Designing a nanobody against a Thermococcus Ig-like protein

A tryptophan on a β-strand marks this site, with glutamates and isoleucines on the strands nearby. The target is a bacterial Ig-like domain-containing protein from Thermococcus, possibly just one domain of it, and the binder is a nanobody. Nothing here is measured: every structure and outcome is a computer prediction.

Target sequence: MKIIKVPSKDSVGIIPYGSPPEVELEIQVKQRKGELILWVTNPNTTKVEIDNEVELYEYIGYWQKLDPGIVFLRKRIVLIPGETIEQKLPLELPPGRYRVVKHAYVNGARVRVEKEFTVR

Starting nanobody: EVQLLESGGGLVQPGGSLRLSCAASGRTDDLLSMGWFRQAPGKGREFVATINLPFGTTYYGDSVKGRFTISRDNSKNTAYLQMNSLRAEDTAVYYCAAWRPRFDGVDLGPPDYYWGQGTQVTVSS

Predicted starting complex, target first:
């Protein structure tokens, strides 16, 4: 089973408070046999920190948070400008409409970044 | 375990073009990205361009967008930077970079970063 994802700047993180700095992260997602693969790219000209944790949601008429049964270490990873990193989760999602969430940090402020994808 | 060899730098007039190459050798089959950074005298290292290898998606620094194009040849493990409409401000040492993921189970680790020795680009009338 293969997800067709459009690689794009459409995966933009938005800071929710005040006059915040904007941060962009691009997230690409692919379901392979037995593993869900995330690629997270820092398209900005400055470094960005991200959390190790991944949140997952399924659309069933509303967005329902899924518990993938994975325990993540609480740590942050630095992404240099233009860097793509890969995170593999031992998940086999059934066909459906999904959303992954990663959190980024800009000047200590935590920013939610979301990517919708489909599994066919 | 990965060695990067840059080439293609040199002296060029403003408005001219150069093409940089970066050949990766060694264990290259799981590289995640390749790209270029540059450092001008008295300045910090600046992001120029990268290409993520799983998707071929390209990313550019603001100062080079529209003028520079990154590409690759997977059969040679070589990335190219086509630099057009060069300006004096593009004068710098250009470093090829590559990295591969590290994992600790499902958790991210810092990637293994690889850097070339750099190639000088000088834009001067």
């Amino acid at each position: 089973m293969k997800i067709i994802k459009v690689p794009s700047k459409d995966s933009v993180g938005i800071i929710p408070y005040g006059s915040p700095p904007e941060v962009e992260l691009e997230i690409q997602v692919k379901q392979r046999k037995g593993e869900l693969i995330l690629w997270v790219t820092n398209p900005n000209t400055t470094k960005v920190e991200i959390d190790n944790e991944v949140e997952l949601y399924e659309y069933i008429g509303y967005w329902q948070k899924l518990d993938p049964g994975i325990v993540f270490l609480r740590k942050r990873i630095v992404l240099i400008p233009g860097e793509t990193i890969e995170q593999k989760l031992p998940l086999e999602l059934p066909p459906g409409r999904y959303r992954v969430v990663k959190h980024a940090y800009v000047n200590g402020a935590r920013v939610r970044v979301e990517k919708e994808f489909t599994v066919r | 375990e990965v060695q990067l060899l840059e080439s293609g730098g040199g002296l060029v007039q403003p408005g001219g073009s150069l093409r940089l190459s970066c050949a990766a050798s060694g264990r290259t089959d799981d590289l995640l990205s390749m790209g270029w950074f540059r450092q001008a005298p008295g300045k910090g290292r600046e992001f120029v361009a990268t290409i993520n290898l799983p998707f071929g998606t390209t990313y550019y620094g603001d100062s080079v967008k529209g003028r520079f194009t990154i590409s690759r040849d997977n059969s040679k493990n070589t990335a190219y930077l086509q630099m057009n409409s060069l300006r004096a401000e593009d004068t710098a040492v250009y470093y090829c970079a590559a990295w591969r993921p590290r994992f600790d189970g499902v958790d991210l680790g810092p990637p293994d970063y690889y850097w070339g020795q750099g190639t000088q680009v000088t834009v001067s009338s």

Residues are numbered sequentially along each chain, without an antibody numbering scheme. Each trial changes the incumbent, the best design so far.

1. What does Pro111→Lys do in the binder's CDR3? Prediction: Computed binding goes down sharply, with no reliable pose. Proline only grazes the target's Glu83, so its contacts do not explain the drop. A long, charged side chain may fit poorly here, even beside an acid.

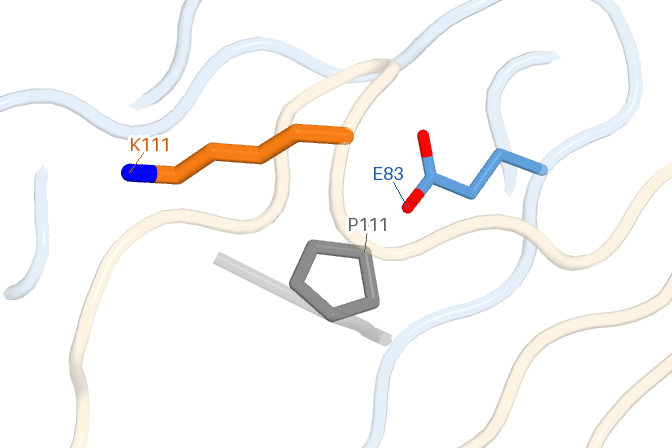
Pro111→Lys laid onto the earlier pose near target Glu83, with the old side chain gray, the new one orange and target residues blue. These views use one predicted model apiece and draw its polar contacts as dashes; the text counts only contacts that most of the models share.

2. How does Thr50→Tyr in CDR2 fare? Prediction: It scores far below the incumbent. Threonine rests against the target's Gly82 and hydrogen-bonds to its backbone, whereas the tyrosine variant cannot be placed with confidence. So close an approach probably leaves no room for a ring.

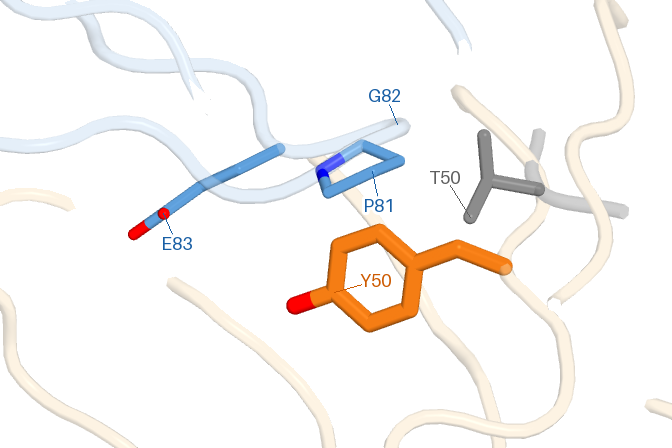
Thr50→Tyr near target Pro81, Gly82 and Glu83.

3. What follows from Leu32→Asn in CDR1? Prediction: Predicted affinity falls steeply. Leucine lies against the target's Thr84, Ile85 and Glu86, and with asparagine no dependable complex emerges. A polar amide is likely a poor substitute for leucine's shape and nonpolar surface.

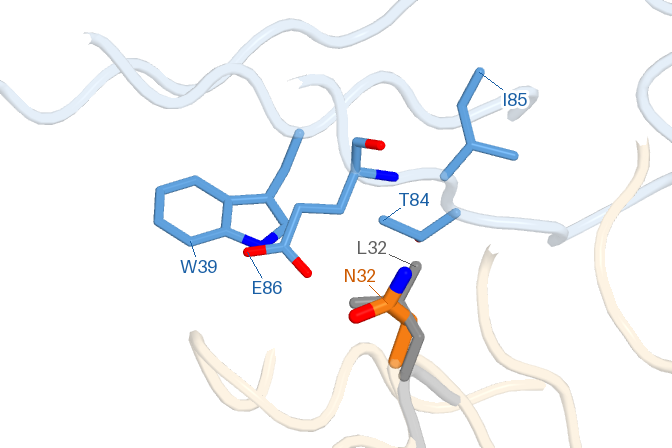
Leu32→Asn near target Trp39, Thr84, Ile85 and Glu86.

4. What happens with Phe55→Gly in CDR2? Prediction: Predicted binding is much weaker, and the pose becomes uncertain. Phenylalanine covers the target's Gln28 and Trp39. Glycine has no side chain to shield the tryptophan and may also loosen the loop.

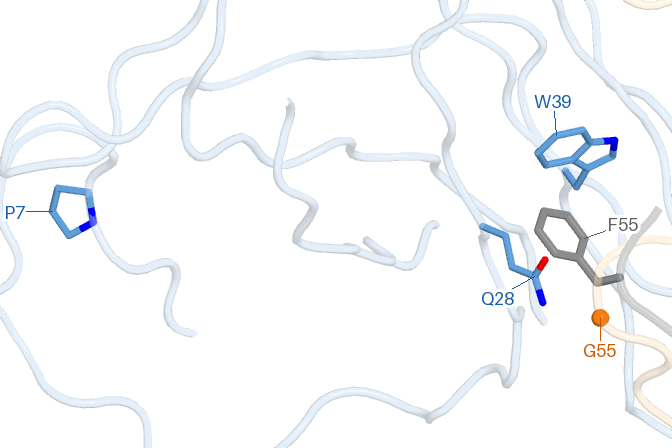
Phe55→Gly near target Pro7, Gln28 and Trp39.

5. Back in CDR1, what about Leu32→Tyr? Prediction: This variant is expected to be a far weaker binder. Leucine's packing along the target's Thr84 to Glu86 gives way to no convincing pose. Together with the asparagine result, this suggests a preference for a medium-sized aliphatic side chain.

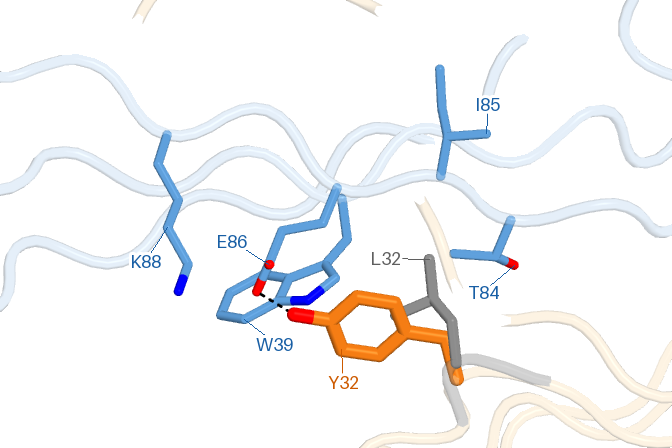
Leu32→Tyr near target Trp39, Thr84, Ile85, Glu86 and Lys88.

6. What does Tyr113→Arg do in CDR3? Prediction: Computed binding goes up, and this becomes the incumbent. Tyrosine touches the target's Ile80 and hydrogen-bonds to Glu83. Arginine keeps the Ile80 contact, forms a salt bridge with Glu83 and hydrogen-bonds to the Val78 backbone. Its long stem and positive tip seem suited to a nonpolar patch beside an acid. Elsewhere, binder Asn52 gains a hydrogen bond to target Thr84 and binder Pro111 settles against Glu83, while binder Pro101 leaves Glu86.

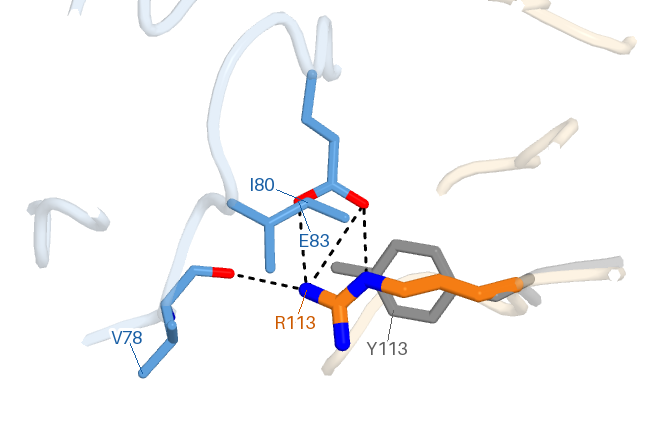
Tyr113→Arg near target Val78, Ile80 and Glu83.

7. How does Gly105→Phe in CDR3 compare? Prediction: Predicted affinity falls. Glycine has no lasting contact with the target, and phenylalanine merely brushes target Lys88. The contacts offer little explanation, though the loop may rely on glycine's backbone freedom.

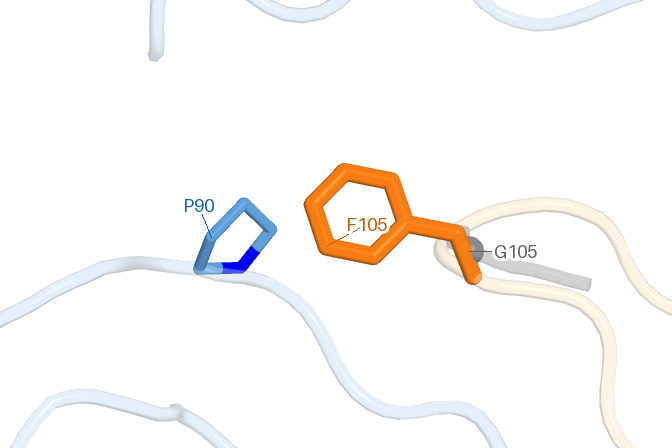
Gly105→Phe near target Pro90.

8. What comes of Gly105→Gln/Asp107→Glu in CDR3? Prediction: The pair scores below the incumbent. Gln105 gains packing and a backbone-to-backbone hydrogen bond with target Lys88. Glu107 still touches target Leu73 but lacks aspartate's hydrogen bonds to that residue's backbone and to target Asn52. Binder Val106 also loses target Ile70 and Phe72. The loop appears to shift at a net cost, which cannot be assigned to either change alone.

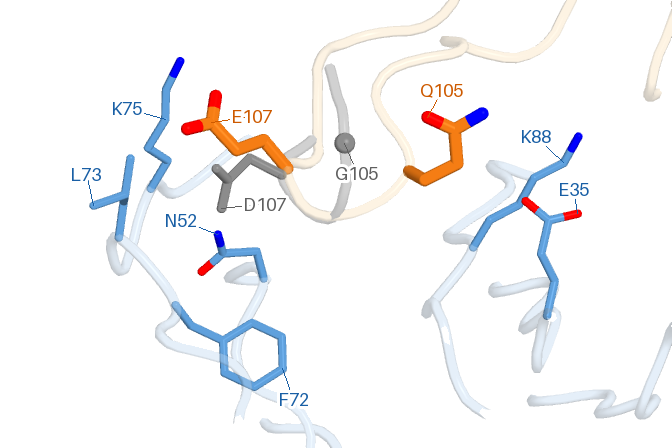
Gly105→Gln/Asp107→Glu near target Glu35, Asn52, Phe72, Leu73, Lys75 and Lys88.

9. What is the effect of Gly109→Asp/Arg113→His in CDR3? Prediction: Predicted binding is weaker. Glycine hardly reaches the target's Lys75 and Ile77, while Asp109 forms a salt bridge with Lys75. His113, shorter than arginine and usually neutral, has a hydrogen bond to target Glu83 in place of the salt bridge and loses Val78 and Ile80. Those losses may outweigh the new charge pair, but removing the glycine could also matter.

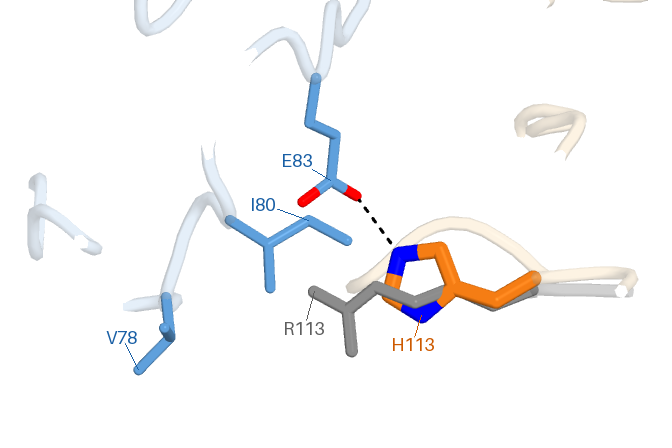
Arg113→His near target Val78, Ile80 and Glu83.

10. Where does Phe55→Ile in CDR2 lead? Prediction: Computed binding goes down. Like phenylalanine, isoleucine meets the target's Gln28 and Trp39, but hydrogen bonds vanish between binder Asn52 and target Thr84 and between binder Tyr59 and target Glu26. A flat ring probably seats CDR2 better than either a branched side chain or glycine.

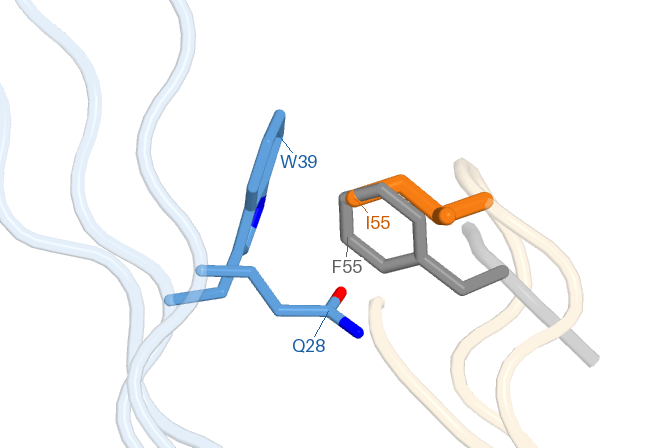
Phe55→Ile near target Gln28 and Trp39.

11. What about Pro111→Ser/Arg113→Lys in CDR3? Prediction: The pair scores about level with the incumbent and is not carried forward. Serine trades proline's packing on target Glu83 and Ile85 for a hydrogen bond to the Thr84 backbone. Lysine keeps the Glu83 salt bridge but gives up Val78 and Ile80. Positive charge may be the main need at 113, and a small residue seems tolerable at 111, although the changes could offset each other.

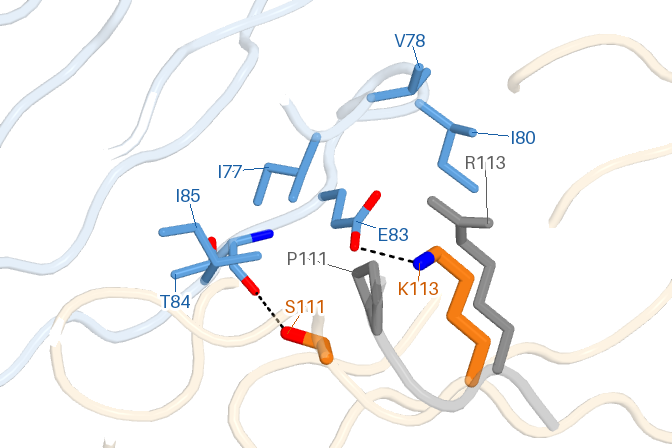
Pro111→Ser/Arg113→Lys near target Ile77, Val78, Ile80, Glu83, Thr84 and Ile85.

12. What does Thr50→Asp do in CDR2? Prediction: Predicted affinity falls a long way. Aspartate still touches the target's Gly82 but loses threonine's hydrogen bond to its backbone. A carboxylate cannot normally donate such a bond and is costly to bury. Considered alongside tyrosine, it suggests that this spot needs a small, uncharged residue.

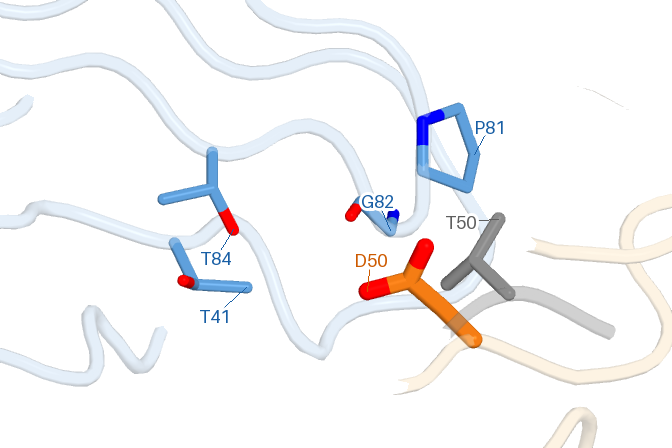
Thr50→Asp near target Thr41, Pro81, Gly82 and Thr84.

13. How does Thr57→Asn/Val106→Tyr, spanning CDR2 and CDR3, fare? Prediction: It is expected to be a stronger binder, and both changes enter the incumbent. Position 57 scarcely touches the target before or after. Val106 contacts target Ile70, Phe72 and Pro90, with a backbone hydrogen bond to Gln87. Tyr106 instead spreads across Glu35, Lys88, Leu89 and Pro90 and hydrogen-bonds to Glu35, while binder Asp107 loses its bonds to target Asn52 and Leu73. A ring with a polar tip plausibly suits this mixed surface, but neither change is tested alone.

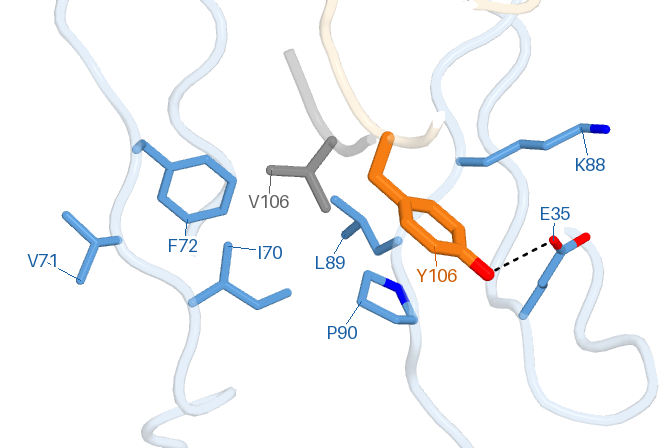
Val106→Tyr near target Glu35, Ile70, Val71, Phe72, Lys88, Leu89 and Pro90.

14. What follows from Asn52→Phe in the binder's CDR2? Prediction: Predicted binding is stronger, so this replaces the incumbent. Asparagine hydrogen-bonds to target Thr84, whereas phenylalanine packs against both Thr84 and Trp39. Covering more of the tryptophan, alongside binder Phe55, seems worth more than the polar bond.

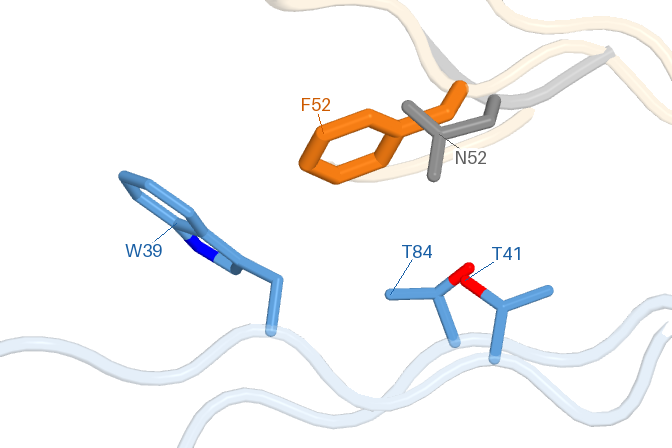
Binder Asn52→Phe near target Trp39, Thr41 and Thr84.

15. What happens with Asp107→Lys in CDR3? Prediction: Computed binding is essentially unchanged, and the incumbent stays. Aspartate now forms a salt bridge with target Lys75, while lysine makes no persistent contact. That bridge apparently adds little, perhaps because water competes for both charges.

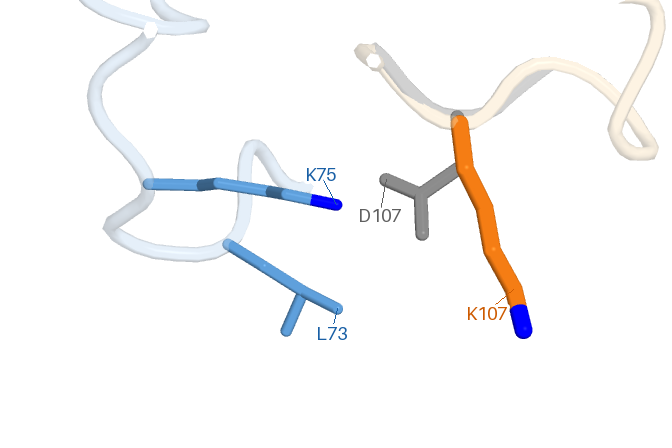
Asp107→Lys near target Leu73 and Lys75.

The best design overall comes from trial 14 and carries Asn52→Phe/Thr57→Asn/Val106→Tyr/Tyr113→Arg. It is expected to be a much stronger binder than the start, and its interface is modelled with confidence.

Final nanobody: EVQLLESGGGLVQPGGSLRLSCAASGRTDDLLSMGWFRQAPGKGREFVATIFLPFGNTYYGDSVKGRFTISRDNSKNTAYLQMNSLRAEDTAVYYCAAWRPRFDGYDLGPPDRYWGQGTQVTVSS

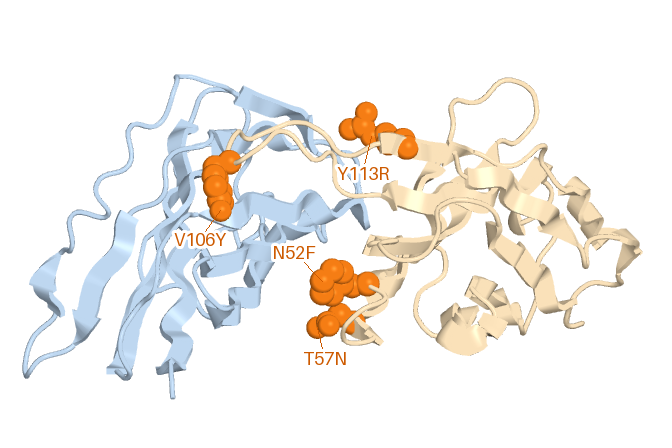
The final complex, with the target pale blue, the binder pale orange and side chains that differ from the start as orange spheres.

What does this target want from a binder? The predictions favor aromatic rings at binder positions 52 and 55 against target Trp39, a small neutral hydrogen-bonding residue at 50 against Gly82, leucine at 32 against Ile85, and a positive side chain at 113 for Glu83. Tyrosine at 106, over the target's Glu35 and Lys88 to Pro90, is favored at least in company with binder Asn57. The binder's Phe37, Phe47, Tyr59, Trp99, Pro101 and Leu108 also line the interface, though no trial tests them.

The predictions disfavor tyrosine or aspartate at binder position 50, asparagine or tyrosine at 32, removing the ring at 55, and lysine at 111. Both variants that replace binder Gly105 score lower, and charge pairing with target Lys75 shows no clear benefit.